# Fitting a nanobody to a mixed surface on a Lolium TF-B3 domain

The target was a TF-B3 domain-containing protein from the grass Lolium; B3 domains are best known as plant DNA-binding modules. The binder was a nanobody, numbered here sequentially along the chain shown.

Target sequence: MEMAYQEAISMKEELRRSSGDPIFVKSMMQSNVTGGFWLGLPTEFCRKNLPVHDTAITLVDEAEAGTAAFYLAAKTGISAGWRRFVLEHGLVQGDCVVFQLIHPIIFKVYIVRQQ

Starting nanobody: DVQLQESGGGLVQAGGSLRLSCAASGSSISSYLAGWWRQAPGKEREFVARIVYGGYTNLADSVKGRFTISIDSAENTLALQMNRLKPEDTAVYYCFAQRVRFYWGQGTQVTVSS

The predicted pose of the binder on its target:
Amino acid sequence: MEMAYQEAISMKEELRRSSGDPIFVKSMMQSNVTGGFWLGLPTEFCRKNLPVHDTAITLVDEAEAGTAAFYLAAKTGISAGWRRFVLEHGLVQGDCVVFQLIHPIIFKVYIVRQQ
Amino acid sequence: DVQLQESGGGLVQAGGSLRLSCAASGSSISSYLAGWWRQAPGKEREFVARIVYGGYTNLADSVKGRFTISIDSAENTLALQMNRLKPEDTAVYYCFAQRVRFYWGQGTQVTVSS
């Protein structure tokens, strides 16, 4: 069943059409939500939309609460702050996360839970 | 839910200024991504300005240096200060507020004559 992913894609398309913002969806794999807690971002998205150097960023949840994080440009991933976001939101493998770039250094983040 | 009502549109000569206001009710405007889009007749809507988490702002390149966006939390209003207006700025201006769902006002006409 891919209901969470399809819902996340639908949300992405609605948000992109209505806002014009760059948006991507990430399905949570084990490595994103346990162990090393590494969040790799789509390389083409990063090249097109994110700074070329390492940058402090903020992840803003649906309640408008911010989590400070750090983007590593050479690795196209988020290092510091991602583990905290995962644990605070109870993210698990199979959840889908929609990342909306609302400012060059701020992502609004939407979680679609698998059932 | 939030309800939005724009005001402050009108006719102005090129080079002039206008200040648009958007009154919000039902919810606090500051808890949303909030901003302005515009649409000229026969054209696609165009992003103008947005205020986001932490007071950061986005402005379209076409209005940078001329327009300023702000929120008055006490009055629950969003404002767009428009300076050095050009005929190309002629459009209906819509206030919006966004969480997952988008909420829109009914629009206010701005007409800039040469």

The site poses a problem of mixed chemistry. Strand residues V60, I102 and I106 of the target offer greasy surface, and Y110 adds an aromatic ring. Close by lie acidic D21 and E64, and a helix presents L15 beside the small, polar S18 and S19. A binder must bury the greasy parts without stranding the polar ones. The starting nanobody was modelled with R50 in a salt bridge to D21, CDR2 side chains along the strands, and CDR3 reaching the helix and Y110.

No laboratory measurement lies behind this account: the structures are computed, and each effect was judged by how a structure prediction model scored the interface.

## 1. F102Y

F102, in CDR3, rested against the target's L15, S18 and S19. This mutation kept the ring and added a hydroxyl.

Predicted affinity was essentially unchanged, so F102 stayed in the current lead. The modelled Y102 formed a hydrogen bond to the backbone of S18 but kept side-chain contact with S18 alone. The new polar bond may have roughly paid for the lost contact.

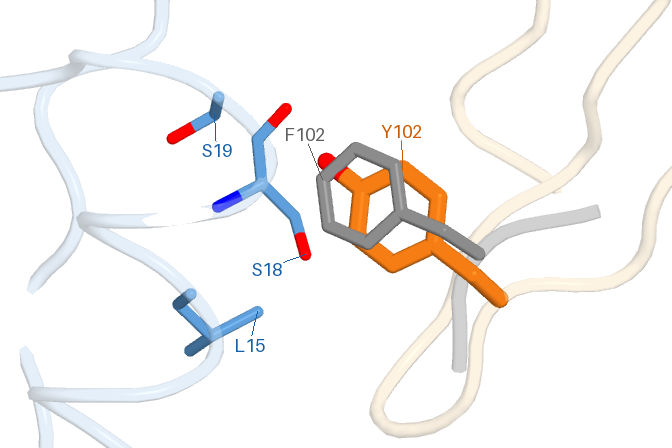
F102Y with target residues L15, S18 and S19; the old side chain is gray, the new one orange and the target's residues blue. The close-ups each come from a single predicted structure, whose polar contacts are dashed; the discussion ignores those that don't recur across predictions.

## 2. Y53W

Y53, in CDR2, lay against T58, V60 and G66 on the target's strands. The mutation exchanged its phenol for the larger indole of tryptophan.

The mutant outperformed the starting design in silico, and W53 was carried forward. It kept all three contacts, reached E64 as well, and made a side-chain hydrogen bond to that residue's backbone. The larger aromatic surface and the added bond probably both contributed.

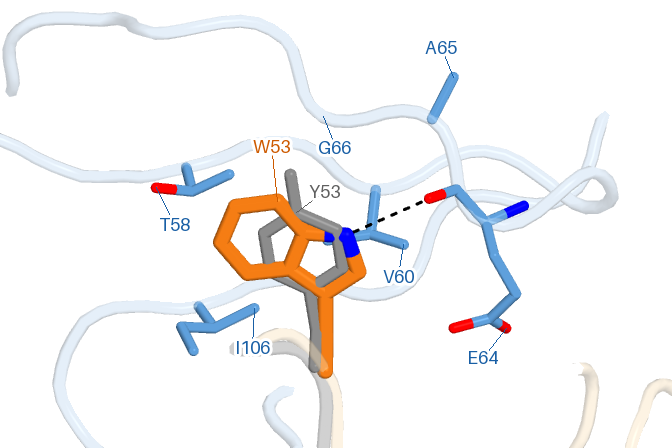
Y53W with target residues T58, V60, E64, A65, G66 and I106.

## 3. L33I + T57H

L33, in CDR1, sat against the target's I102, while T57, in CDR2, only grazed H103. The first mutation reshaped an aliphatic side chain; the second replaced a small polar one with an imidazole.

Together they were predicted to stabilize the complex, and both joined the current lead. Yet I33 still met I102, and H57 still only grazed H103. The contacts do not explain the gain, nor can it be assigned to either mutation.

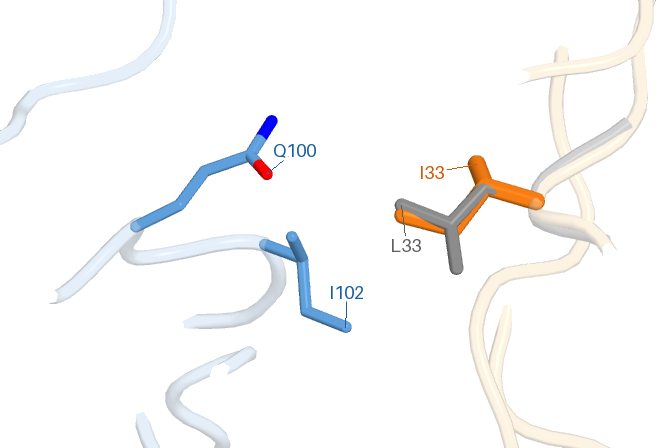
L33I with target residues Q100 and I102.

## 4. S31G + Q98Y

S31, in CDR1, made marginal contact with E64. Q98, in CDR3, hydrogen-bonded to the target's Q100 and Y110. The mutant removed the first side chain and put a bulky aromatic in place of the second.

It underperformed the current lead by a wide margin in silico, and neither mutation was kept. No reliable placement emerged for either new residue. Tyrosine may be too large to replace glutamine here, though the paired change leaves the blame undivided.

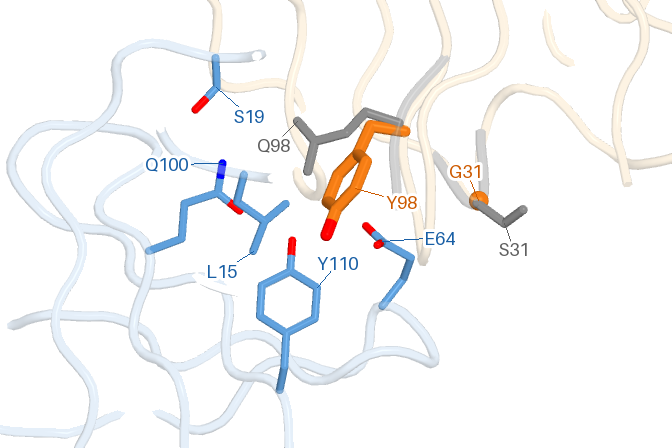
S31G and Q98Y, laid onto the earlier design's pose, with target residues L15, S19, E64, Q100 and Y110.

## 5. W53Y + Y56F

W53 covered T58, V60, E64 and G66 and hydrogen-bonded to the backbone of E64. Its CDR2 neighbor Y56 lay against H103 and I106. Here tryptophan became tyrosine again, and Y56 lost its hydroxyl.

A large drop in predicted affinity followed, and the current lead was unchanged. F56 retained both of its neighbors. Y53 touched I106 but lost E64 altogether, a plausible source of the damage, although this pair alone cannot exclude a cost from the missing hydroxyl.

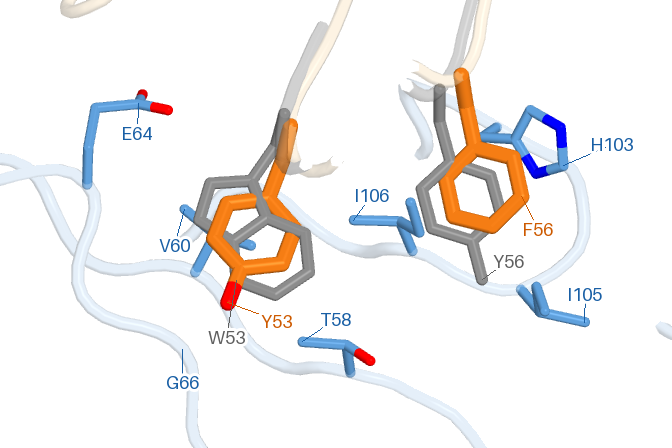
W53Y and Y56F with target residues T58, V60, E64, G66, H103, I105 and I106.

## 6. W53F

This mutation tested position 53 by itself. W53 still spanned T58, V60, E64 and G66, with its hydrogen bond to the E64 backbone; phenylalanine is aromatic but smaller, and cannot form that bond.

The mutant was predicted to destabilize the complex severely, and W53 remained. F53 held on to T58, V60 and G66 but no longer met E64. With nothing else altered, the drop belongs to this substitution, and the lost E64 contact and hydrogen bond are its likeliest cause.

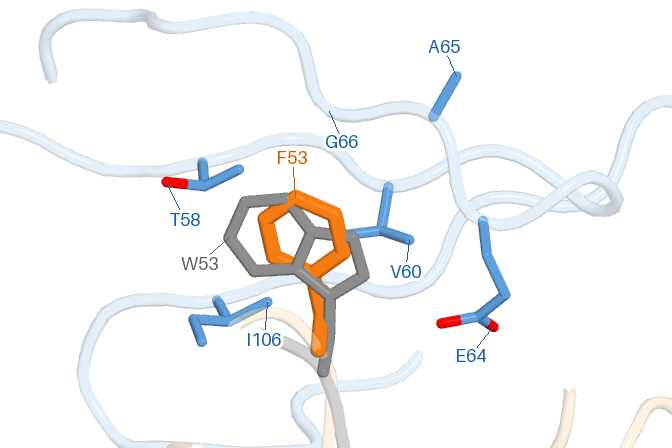
W53F with target residues T58, V60, E64, A65, G66 and I106.

## 7. W53I

Isoleucine at the same CDR2 position keeps a greasy character but gives up the ring, and with it the means to hydrogen-bond to the E64 backbone. The residue it replaced was the one covering T58, V60, E64 and G66.

Predicted affinity again decreased sharply, so the current lead stood. I53 could not be placed with confidence. Greasiness alone is probably not enough here; a branched aliphatic side chain offers less surface than the indole.

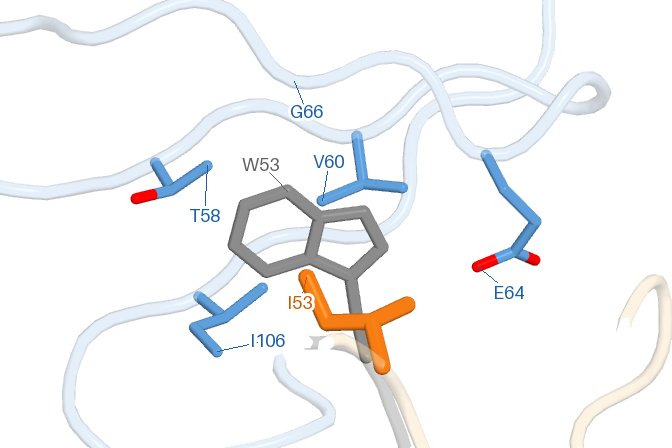
W53I with target residues T58, V60, E64, G66 and I106.

## 8. Y56M

Y56 lay against H103 and I106 of the target. Methionine is also sizeable and largely nonpolar, but it is flexible and has neither ring nor hydroxyl.

The mutant plainly underperformed the current lead in silico, and Y56 was retained. M56 was modelled against the same two residues, so the contact list does not account for the decline. Loss of the aromatic ring is one possible reason.

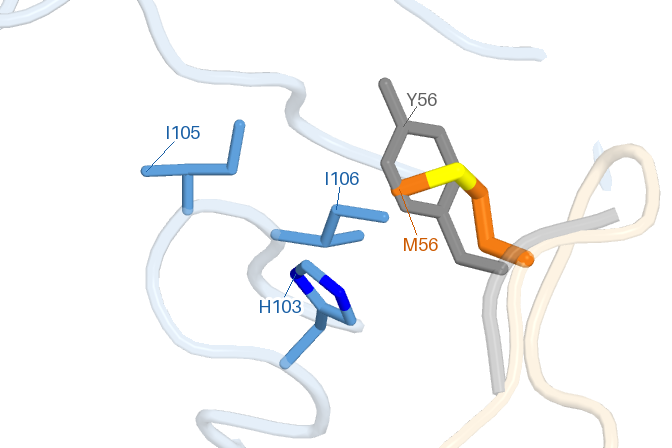
Y56M with target residues H103, I105 and I106.

## 9. I33D + W53G

I33 sat against I102, and W53 covered its strand patch and bonded to the E64 backbone. The mutant placed a negative charge at the first position and removed the side chain at the second.

Together these changes were predicted to destabilize the complex badly, and neither entered the lead. Neither new residue had a dependable position. Glycine has no side chain to fill tryptophan's place, and a charged aspartate suits greasy I102 poorly; their separate costs are unknown.

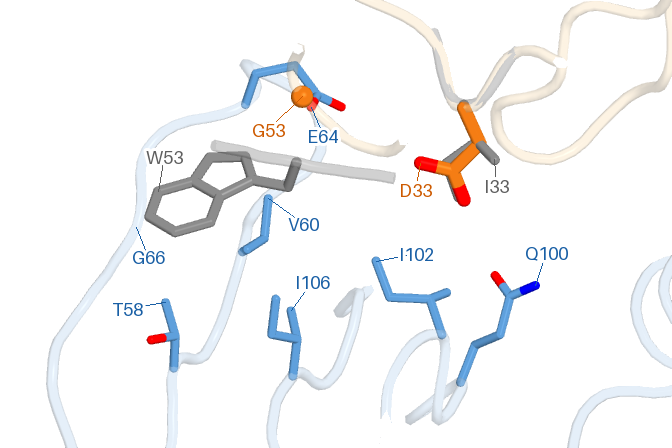
I33D and W53G, laid onto the earlier design's pose, with target residues T58, V60, E64, G66, Q100, I102 and I106.

## 10. Y56S + N58I

Y56 contacted H103 and I106, while N58, also in CDR2, brushed I102 and H103. Serine shrinks the first side chain drastically; isoleucine turns the second from polar to greasy.

The pair fell far behind the current lead in silico and was set aside. The model gave no trustworthy contacts for S56 or I58. Serine is probably too small to cover what tyrosine covered, but the share due to N58I cannot be separated.

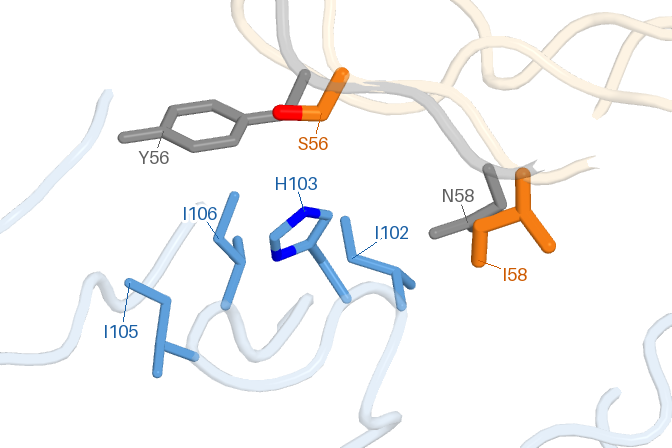
Y56S and N58I with target residues I102, H103, I105 and I106.

## 11. V52M + F102L

V52, in CDR2, rested on I102. F102, in CDR3, lay against S18 and S19 in the current lead. The mutant lengthened the first side chain and exchanged the second's ring for an aliphatic group.

Predicted affinity decreased greatly, leaving V52 and F102 in place. Neither replacement settled into a credible position. Longer M52 may fit poorly where compact valine sat, and L102 lacks the aromatic surface of F102; either could be responsible.

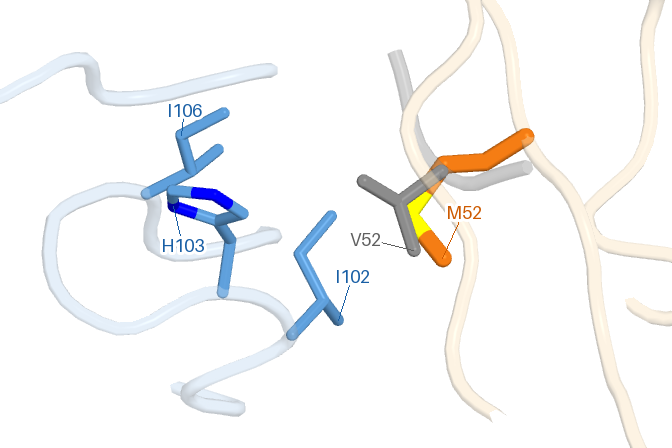
V52M with target residues I102, H103 and I106.

## 12. H57Q + Q98L

H57 made only marginal contact with H103, whereas Q98 hydrogen-bonded to Q100 and Y110. The mutant put an uncharged amide at position 57 and a purely greasy side chain at position 98.

It was predicted to destabilize the complex strongly, and both original residues stayed. Neither substitute had a reliable pose. Leucine's side chain cannot hydrogen-bond, so polar Q100 probably lost a partner, although H57Q may also have contributed.

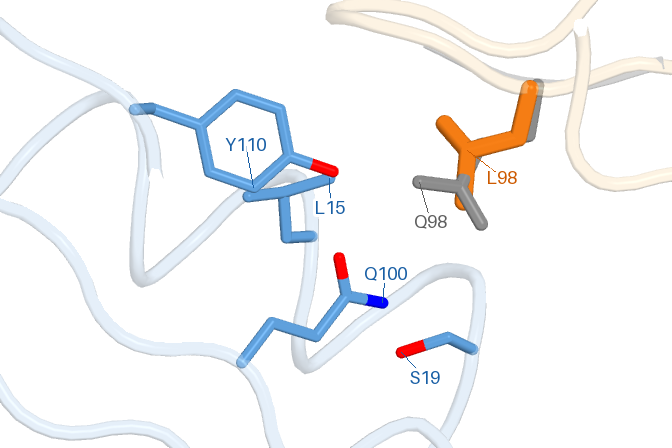
Q98L, laid onto the earlier design's pose, with target residues L15, S19, Q100 and Y110.

## 13. Y56S + V100L

Y56 held H103 and I106, and V100, in CDR3, touched M11 and Y110. Serine returned at position 56, this time beside a slightly larger aliphatic residue at position 100.

In silico, the mutant underperformed by a large margin, so the lead did not change. Both new side chains lacked a confident placement. The loss of tyrosine's bulk again offers a reasonable explanation, but the effect of V100L remains unresolved.

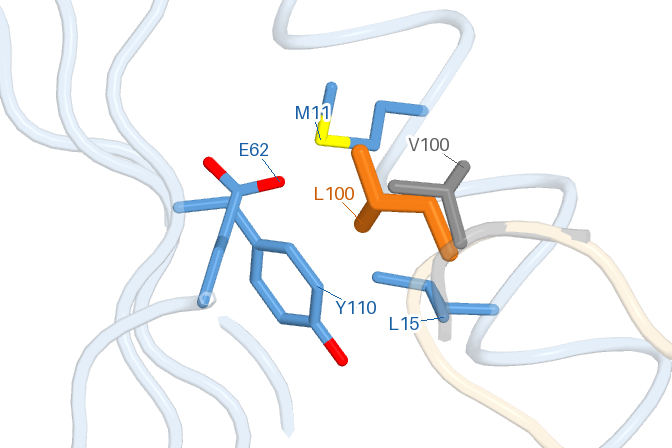
V100L, laid onto the earlier design's pose, with target residues M11, L15, E62 and Y110.

## 14. S31T + G54R

S31 lightly touched E64, and G54, in CDR2, had no steady contact with the target. The mutant added a methyl group at position 31 and a long, positively charged side chain at position 54.

The combination increased predicted affinity, and both mutations were carried forward. T31 and R54 each made only slight contact with E64. Arginine's positive charge near that acidic residue may help, but such thin contacts leave the gain only partly explained, and the two contributions were not separated.

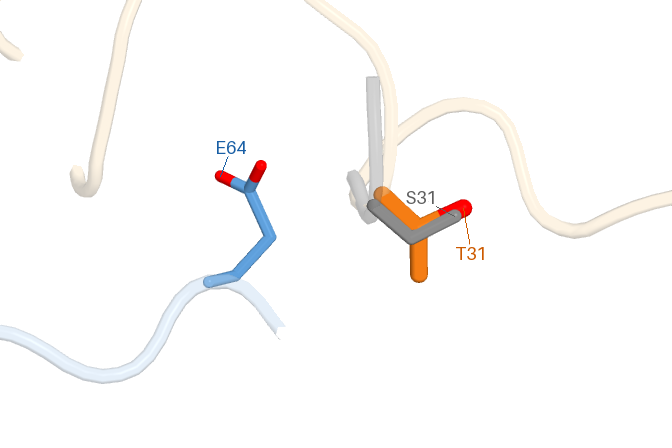
S31T with target residue E64.

## 15. I33L + R99I

I33 sat against I102, while R99, in CDR3, skimmed L15 and Y110. The mutant restored leucine at position 33 and replaced a positive charge with a greasy side chain at position 99.

Predicted affinity decreased, and the current lead was kept. L33 still met I102, and I99 still skimmed the same residues. Elsewhere, V100 gained E14 and L15 while F102 lost S19. This rearrangement does not clearly explain the decline, which could stem from either mutation.

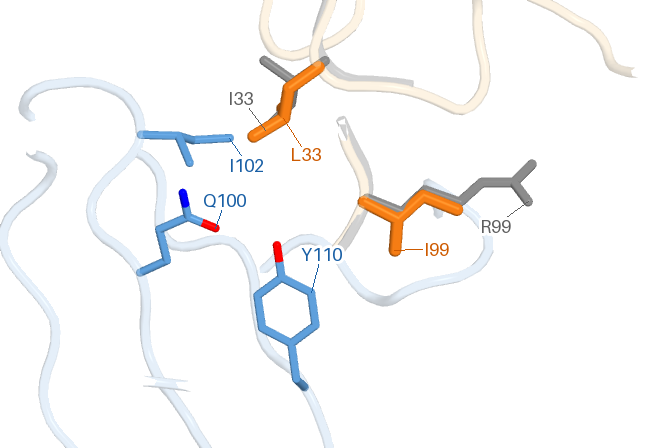
I33L and R99I with target residues Q100, I102 and Y110.

## 16. Y56R + N58L

Y56 was in contact with H103 and I106, and N58 brushed I102 and H103. The mutant introduced a long, charged side chain at position 56 and a greasy one at position 58.

It was predicted to destabilize the complex severely, and neither mutation was adopted. R56 kept I106 but lost H103, which L58 now contacted. That substitution of one contact for another evidently did not restore the interface; losing tyrosine's aromatic surface may be why, with N58L a possible contributor.

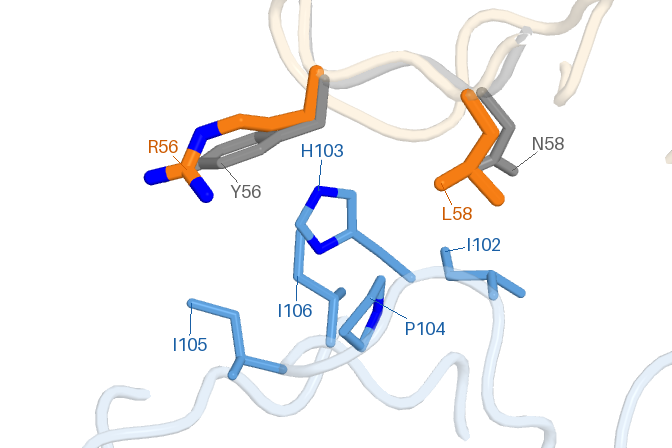
Y56R and N58L with target residues I102, H103, P104, I105 and I106.

## The design that emerged

The overall best was the mutant from trial 14, carrying S31T + L33I + Y53W + G54R + T57H. It far outperformed the starting nanobody in silico, with moderate confidence in its modelled interface. Whether it binds in reality is unknown.

Final nanobody: DVQLQESGGGLVQAGGSLRLSCAASGSSISTYIAGWWRQAPGKEREFVARIVWRGYHNLADSVKGRFTISIDSAENTLALQMNRLKPEDTAVYYCFAQRVRFYWGQGTQVTVSS

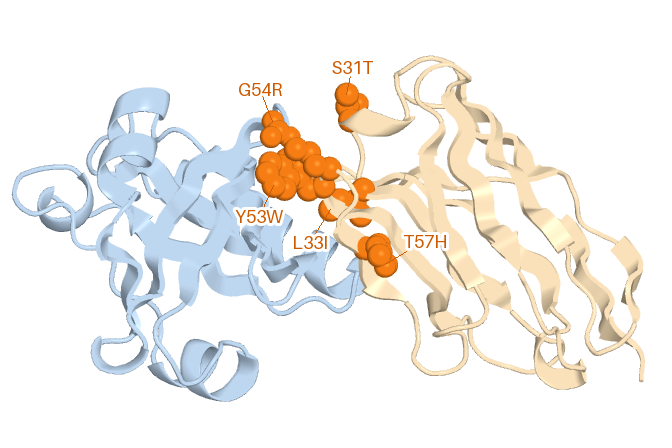
The whole final complex, with the target pale blue, the binder pale orange, and the side chains that differ from the start shown as orange spheres.

## What this target wants from a binder

The predictions favor a large aromatic at position 53, specifically tryptophan, which covers T58, V60, E64 and G66 and hydrogen-bonds to the E64 backbone. Phenylalanine and isoleucine each failed there alone; tyrosine and glycine also fared badly, but in paired mutants.

Position 56 favors tyrosine against H103 and I106. Methionine alone was worse, while phenylalanine, serine and arginine were tested only in company. Touching the same residues was not sufficient.

Position 33 calls for an aliphatic side chain facing I102. Isoleucine is the present choice, but its advantage over leucine was never isolated. Compact V52 and V100 are best retained, with the caution that their replacements were tested only in pairs.

At position 98, a side chain able to hydrogen-bond to Q100 and Y110 seems valuable, and glutamine is the safest choice: tyrosine and leucine both appeared in much weaker pairs. At position 102, phenylalanine and tyrosine looked interchangeable in the starting design, whereas leucine coincided with a large loss. R50 was never varied, but its modelled salt bridge to D21 and hydrogen bond to the I102 backbone argue for keeping it.

Near E64, threonine at 31 and arginine at 54 are favored as a pair. The main things to avoid are shrinking the CDR2 aromatics, placing acid against I102, and giving up polar contacts for grease alone.